The target is a Barstar family protein from a Geodermatophilaceae bacterium.

Target sequence: MSAWLGRPGLFHVGAAASVRALALESETSGSAVYLVSSVGSKQELLDTLAEQLHFPLWAARNWDAAADLLADLSWLPPGPVTLLWAEPEVLADADAAAHRMAVEVLTYAARVIRSRVLTVLLVHRGPH

Starting binder sequence: SNVYDFNSGKIDFDLAEKYYLEAKAQGLESAEEQAEYTAKKILEEMGIGELENEEDKAIAEMLYDLVLDFAEYANAGKLENFKRYYRQ

Structure prediction before any mutation:
Amino acid sequence: MSAWLGRPGLFHVGAAASVRALALESETSGSAVYLVSSVGSKQELLDTLAEQLHFPLWAARNWDAAADLLADLSWLPPGPVTLLWAEPEVLADADAAAHRMAVEVLTYAARVIRSRVLTVLLVHRGPH
Amino acid sequence: SNVYDFNSGKIDFDLAEKYYLEAKAQGLESAEEQAEYTAKKILEEMGIGELENEEDKAIAEMLYDLVLDFAEYANAGKLENFKRYYRQ
């Protein structure tokens, strides 16, 4: 049983883990799973979050709006949510400031959301 | 408690580097050996001596996987990349 399972927060997962195995473990525990693939810009990340988590069409694509919506998620089916972010290194290399802000926003949202458990997994690629 | 969570700031990169360097000073050359040493030392600081329950085993496994990544980056001369990618 993985230490992050069922826990609110943002967790780093080492390169030995696979996104598919993490998703299966989460789903088996009763969590809905959403995936952000590798993204290379702030705009791509915000758009991918909105698309994958079904943000309202009126939602602005900025950090303040994303923080509010991620801390809400009331439009999604009830129950725990696990958000997997694969290869976060791609953004970190392309735009370090956007990577820092994304981690801060996701960490904040997972800590303050009250309607459900939000677990965020950063699934690392490793040095190779 | 969530004692393996590097993104919370409770176990900083300086501590991981300290034990990585101790492992190298003892002649542990592979990332696996260095990570085993580092994980054991961090678990000891967290008060986790023996892995007798499933929660402690899960924590140790996750910690080992992350400090293995640390050692691989450090051996490759890319420790600044690790710090950028794995910090909160």

All structures and binding effects described here are computed predictions, not measurements.

## Variant 1: Y73F

Y73F and the starting design tie in predicted binding. In binder helix 3, phenylalanine keeps the ring contacts with target Gly126 and Pro127 but loses the hydrogen bond to the Gly126 backbone. The hydroxyl seems dispensable, although new contacts at binder Glu55 and Arg87 may compensate. Tyr73 stays.

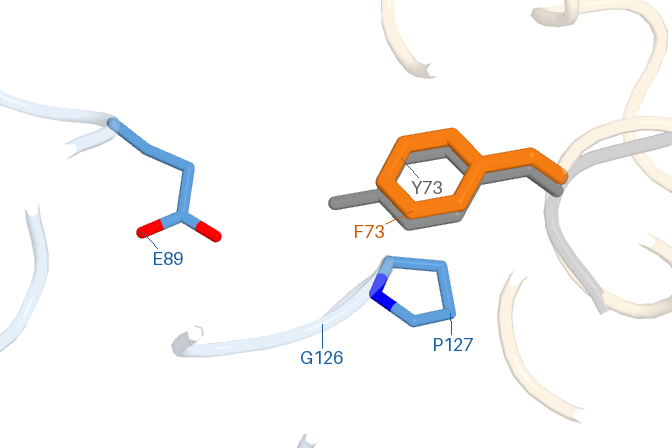
Y73F near target Glu89, Gly126 and Pro127, with the old side chain gray, the new one orange and target residues blue. In every panel, a dashed line is a polar contact in that particular model; the text goes by what most predictions agree on, which may be fewer bonds.

## Variant 2: R84Y

With R84Y, the binder's predicted grip on the target tightens. Arg84, in binder helix 4, forms a salt bridge with target Asp93. Tyrosine instead lies against target Ala92 and Ala96 and hydrogen-bonds to the Ala92 backbone. Covering these small nonpolar residues probably outweighs the lost charge pair. The substitution is carried forward.

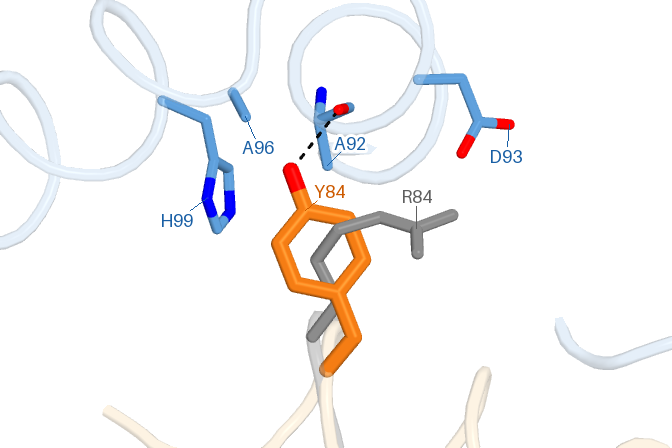
R84Y with target Ala92, Asp93, Ala96 and His99.

## Variant 3: Y86K

The predicted outcome of Y86K is a large loss of affinity. Tyr86, in binder helix 4, rests against target His124, whereas the lysine variant has no reliably modelled binding position. A flexible, charged chain is probably a poor replacement for the phenolic ring. Tyr86 is retained.

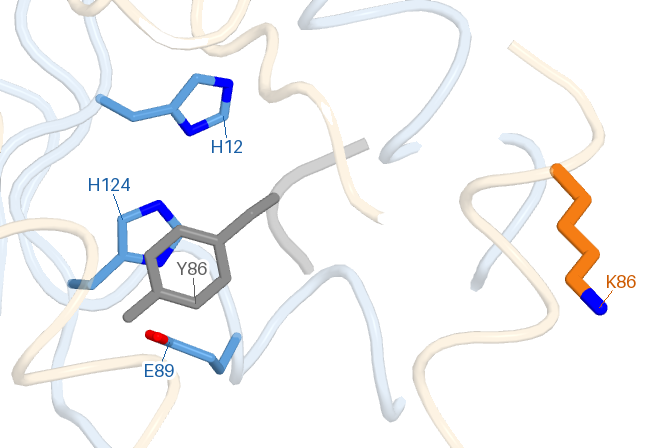
Y86K overlaid on the earlier design's pose, with target His12, Glu89 and His124.

## Variant 4: L66R

Predicted binding after L66R is worse than that of the best design so far. Both side chains reach target His12 from binder helix 3, but with arginine the binder shifts, gaining contacts with target Arg7, Gly14 and Pro127 and losing one with Ser2. The longer side chain may not fit as well. Leu66 stays.

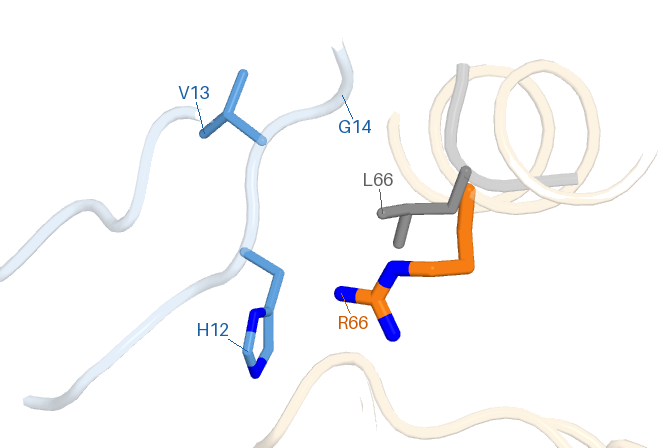
L66R with target His12, Val13 and Gly14.

## Variant 5: Q88N

Following Q88N, the binder is expected to bind about as strongly as before. Its C-terminal residue trades contacts with target Arg100 and Val103 for a hydrogen bond to target His12, suggesting two arrangements of similar value. The substitution is not adopted.

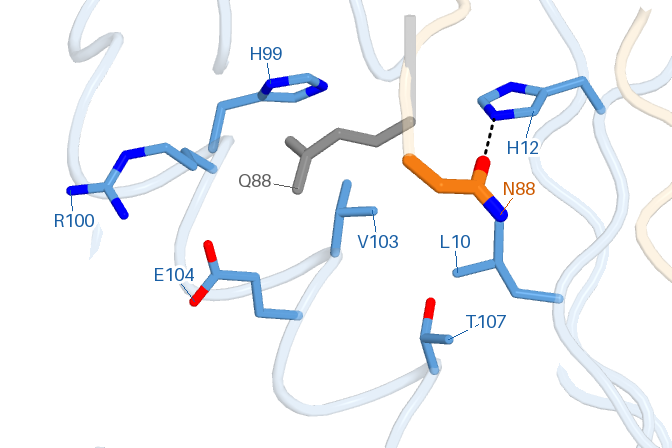
Q88N with target His12, Arg100, Val103 and nearby residues.

## Variant 6: L66Y

Comparing L66Y with the best design so far gives the latter a large predicted advantage. Leucine touches target His12, but tyrosine finds no lasting contact, and binder Tyr84 switches its hydrogen bond from target Ala92 to Ala96. Together with L66R, this suggests that larger side chains are poorly accommodated here. Leu66 is kept.

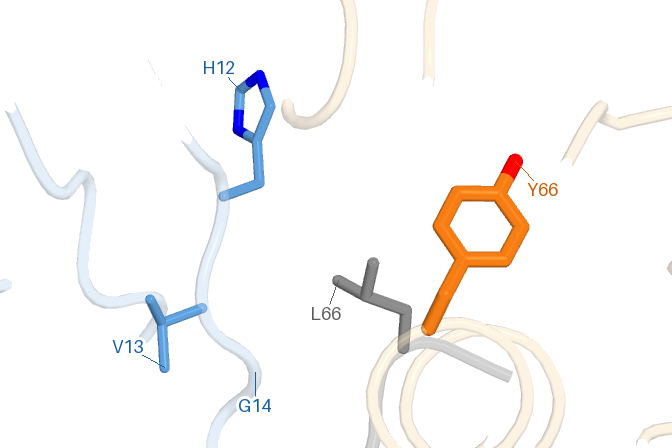
L66Y with target His12, Val13 and Gly14.

## Variant 7: D69F

The modelled grip of the D69F variant tightens greatly. Asp69, in binder helix 3, touches target Gly14 and hydrogen-bonds to the Ala15 backbone. Phenylalanine gives up that bond but spans both residues plus target His124, Arg125 and Gly126. Glycines leave the backbone accessible, which probably lets a flat ring settle across both loops.

The binder also shifts. Its Glu61, Met62 and Asp65 gain contacts with target Ala3, Arg7 and Trp4, respectively, while its Leu66 leaves target His12 and its Tyr73 loses the hydrogen bond to target Gly126. This variant becomes the best design so far.

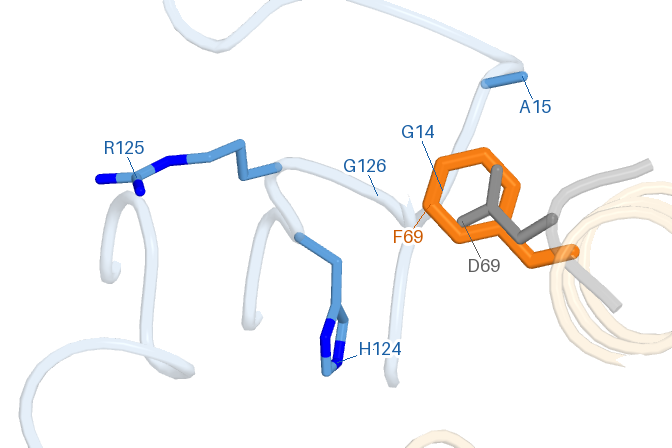
D69F with target Gly14, Ala15, His124, Arg125 and Gly126.

## Variant 8: Y86F

For Y86F, the prediction is a large drop in affinity. Both rings contact target His12 and His124, so the contacts do not explain the result. The missing hydroxyl may matter beside these polar residues. The binder keeps Tyr86.

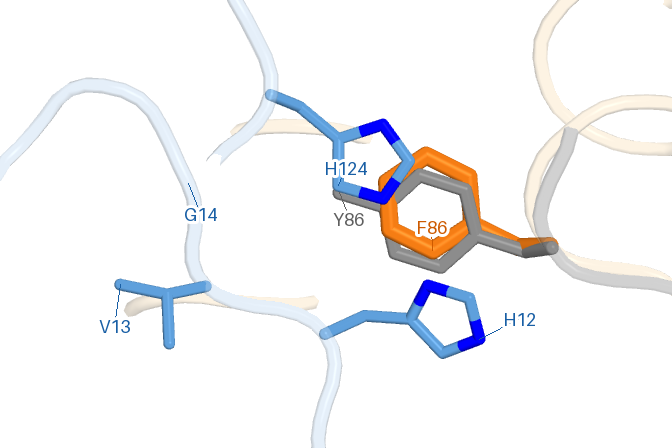
Y86F with target His12, Val13, Gly14 and His124.

## Variant 9: A58P

With A58P, computed binding falls below that of the best design so far. Proline preserves alanine's contact with target Ala3, but the salt bridge from binder Glu55 to target Arg7 disappears. Lacking a backbone amide hydrogen, proline may distort this part of helix 3. Ala58 stays.

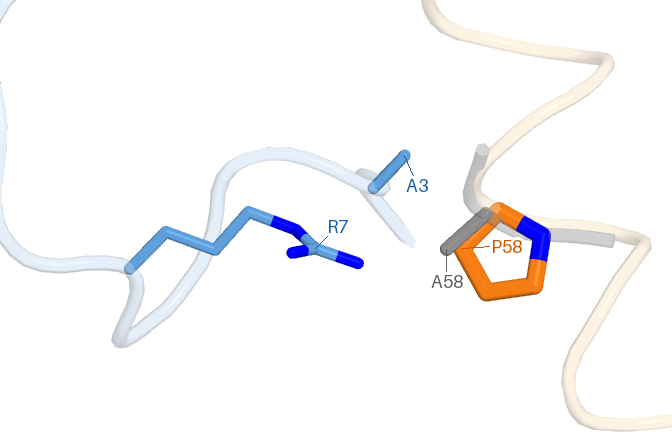
A58P with target Ala3 and Arg7.

## Variant 10: R87P

Following R87P, the binder is predicted to bind much more weakly. Arg87, in the binder's tail, hydrogen-bonds to target His99 and lies against target Arg100 despite their like charges. Proline only touches His99, and binder Asp65 loses its contacts with target Gly14, Ala15 and Ala16. Arginine's reach and hydrogen bonding apparently outweigh any repulsion, though proline may also constrain the tail. Arg87 is retained.

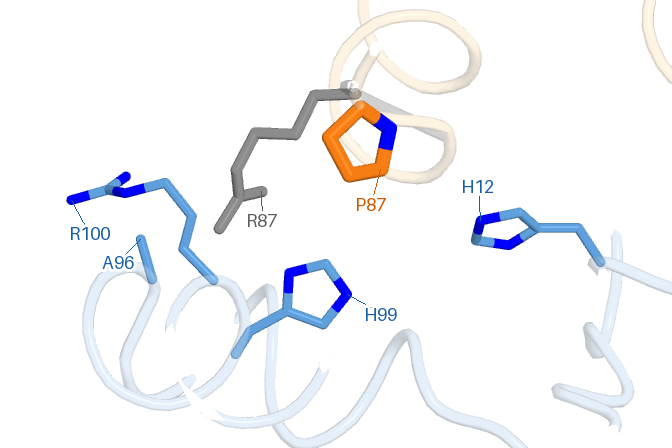
R87P with target His12, Ala96, His99 and Arg100.

## Variant 11: M62I

Between M62I and the best design so far, predicted binding strongly favors the latter. From binder helix 3, methionine reaches target Ala3, Trp4 and Arg7. The shorter, branched isoleucine misses Arg7, which suggests that length and flexibility matter alongside nonpolar character. Met62 stays.

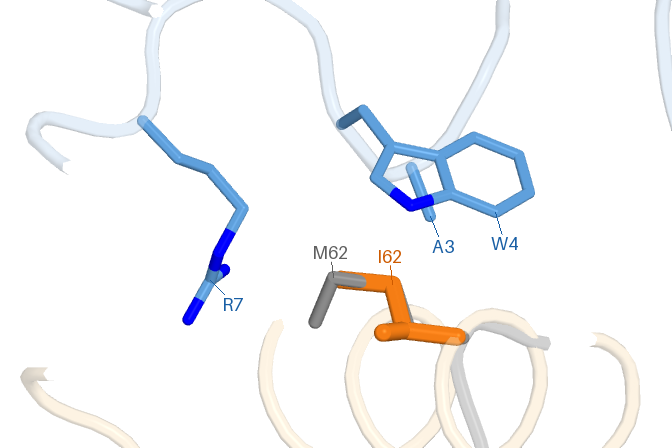
M62I with target Ala3, Trp4 and Arg7.

## Variant 12: Q26L

The predicted grip of the Q26L variant neither tightens nor loosens appreciably. Neither side chain makes a persistent target contact from binder helix 1, which probably accounts for the tie. The substitution is not carried forward.

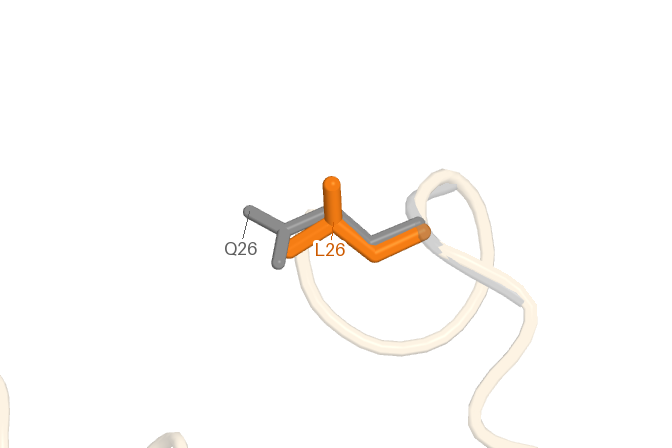
Q26L, with no target residue close enough to be drawn.

## Variant 13: M62D

The computed outcome of M62D is a large loss of affinity. Methionine touches target Ala3, Trp4 and Arg7, whereas the aspartate variant cannot be placed on the target with confidence. Aspartate, like isoleucine, may lack the necessary reach, and it brings charge to a partly nonpolar patch. Met62 is kept.

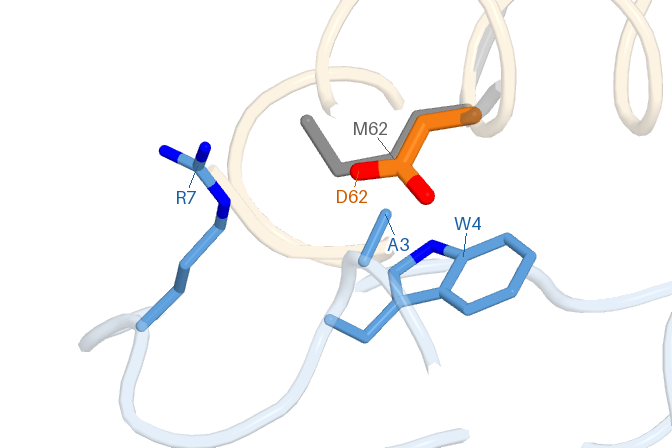
M62D overlaid on the earlier design's pose, with target Ala3, Trp4 and Arg7.

## Variant 14: Y86D

Predicted binding after Y86D is far worse than that of the best design so far. The ring that meets target His12 and His124 is removed, and no dependable bound arrangement emerges. Alongside the lysine and phenylalanine results, this suggests that the site needs both ring and hydroxyl. Tyr86 stays.

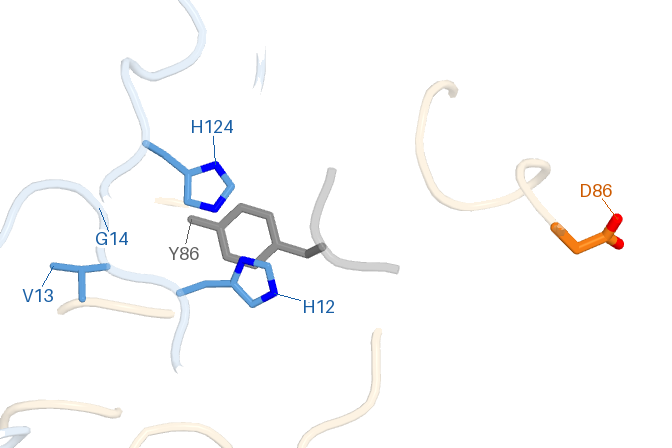
Y86D overlaid on the earlier design's pose, with target His12, Val13, Gly14 and His124.

## Variant 15: F6P

Following F6P, the binder is expected to bind more strongly. Phe6, in a binder loop, only grazes target Arg7 and Phe11, and proline grazes Phe11 alone. These contacts do not explain the gain, though proline might stiffen the loop favorably. The substitution is carried forward.

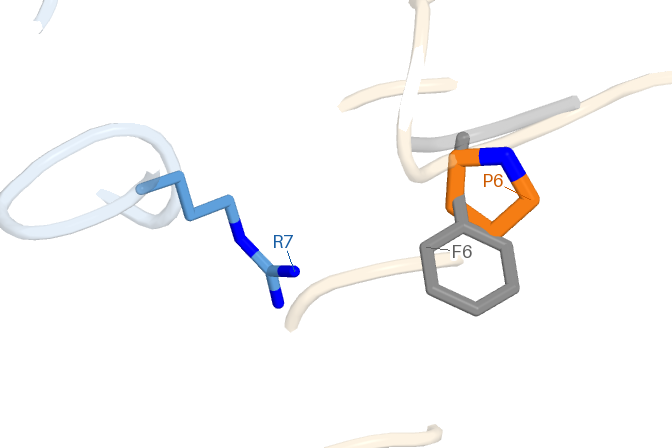
F6P with target Arg7.

## Variant 16: Y86F

Y86F, now combined with Pro6, is at a predicted disadvantage to the best design so far. The ring still meets target His12 and His124, but binder Asp65 loses contact with target Gly14, and binder Phe69 with target Arg125. The hydroxyl may help seat the wider interface. Tyr86 is retained.

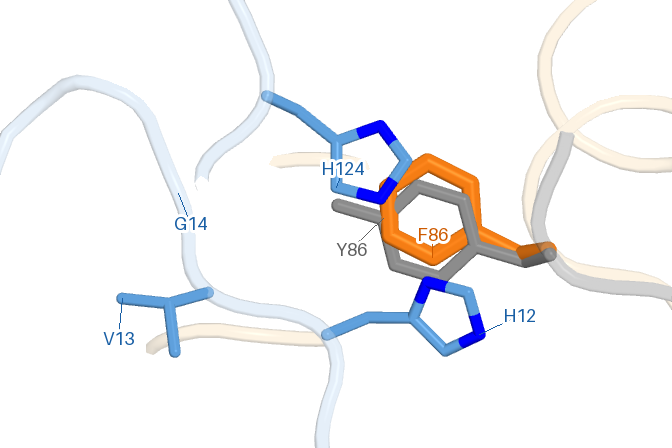
Y86F with target His12, Val13, Gly14 and His124.

## Final design and preferences of the target

The best design overall combines R84Y, D69F and F6P. Its interface is confidently modelled, and its predicted binding is far better than that of the starting design.

Final binder sequence: SNVYDPNSGKIDFDLAEKYYLEAKAQGLESAEEQAEYTAKKILEEMGIGELENEEDKAIAEMLYDLVLFFAEYANAGKLENFKYYYRQ

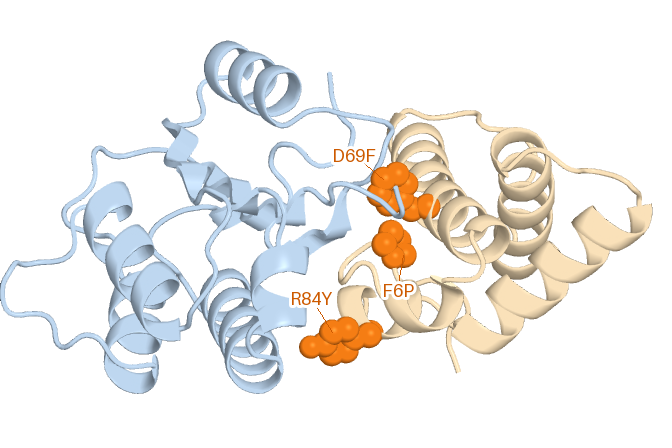
The final complex, with the target pale blue, the binder pale orange and side chains that differ from the start shown as orange spheres.

Binder helices 3 and 4 and the tail carry the interface. In helix 3, the predictions favor an aromatic ring at position 69, across the target's Gly14–Ala15 and His124–Gly126 loops, and a long, flexible, nonpolar methionine at 62, against target Ala3, Trp4 and Arg7. Either tyrosine or phenylalanine serves at 73 in the starting design. In helix 4, they favor tyrosine at 84, over target Ala92 and Ala96, and specifically tyrosine at 86, against target His12 and His124. Arginine is preferred to proline at 87, where it hydrogen-bonds to target Ala96 and His99.

Binder Glu55, Asp65 and Tyr85 add polar links to target Arg7, the Gly14 and Ala16 backbone, and Asp93, respectively, but no variant tests them. The predictions disfavor shorter side chains at binder position 62, larger ones than leucine at 66, any tested replacement of Tyr86, and proline at 58 or 87, while favoring proline at loop position 6 on the edge of the interface.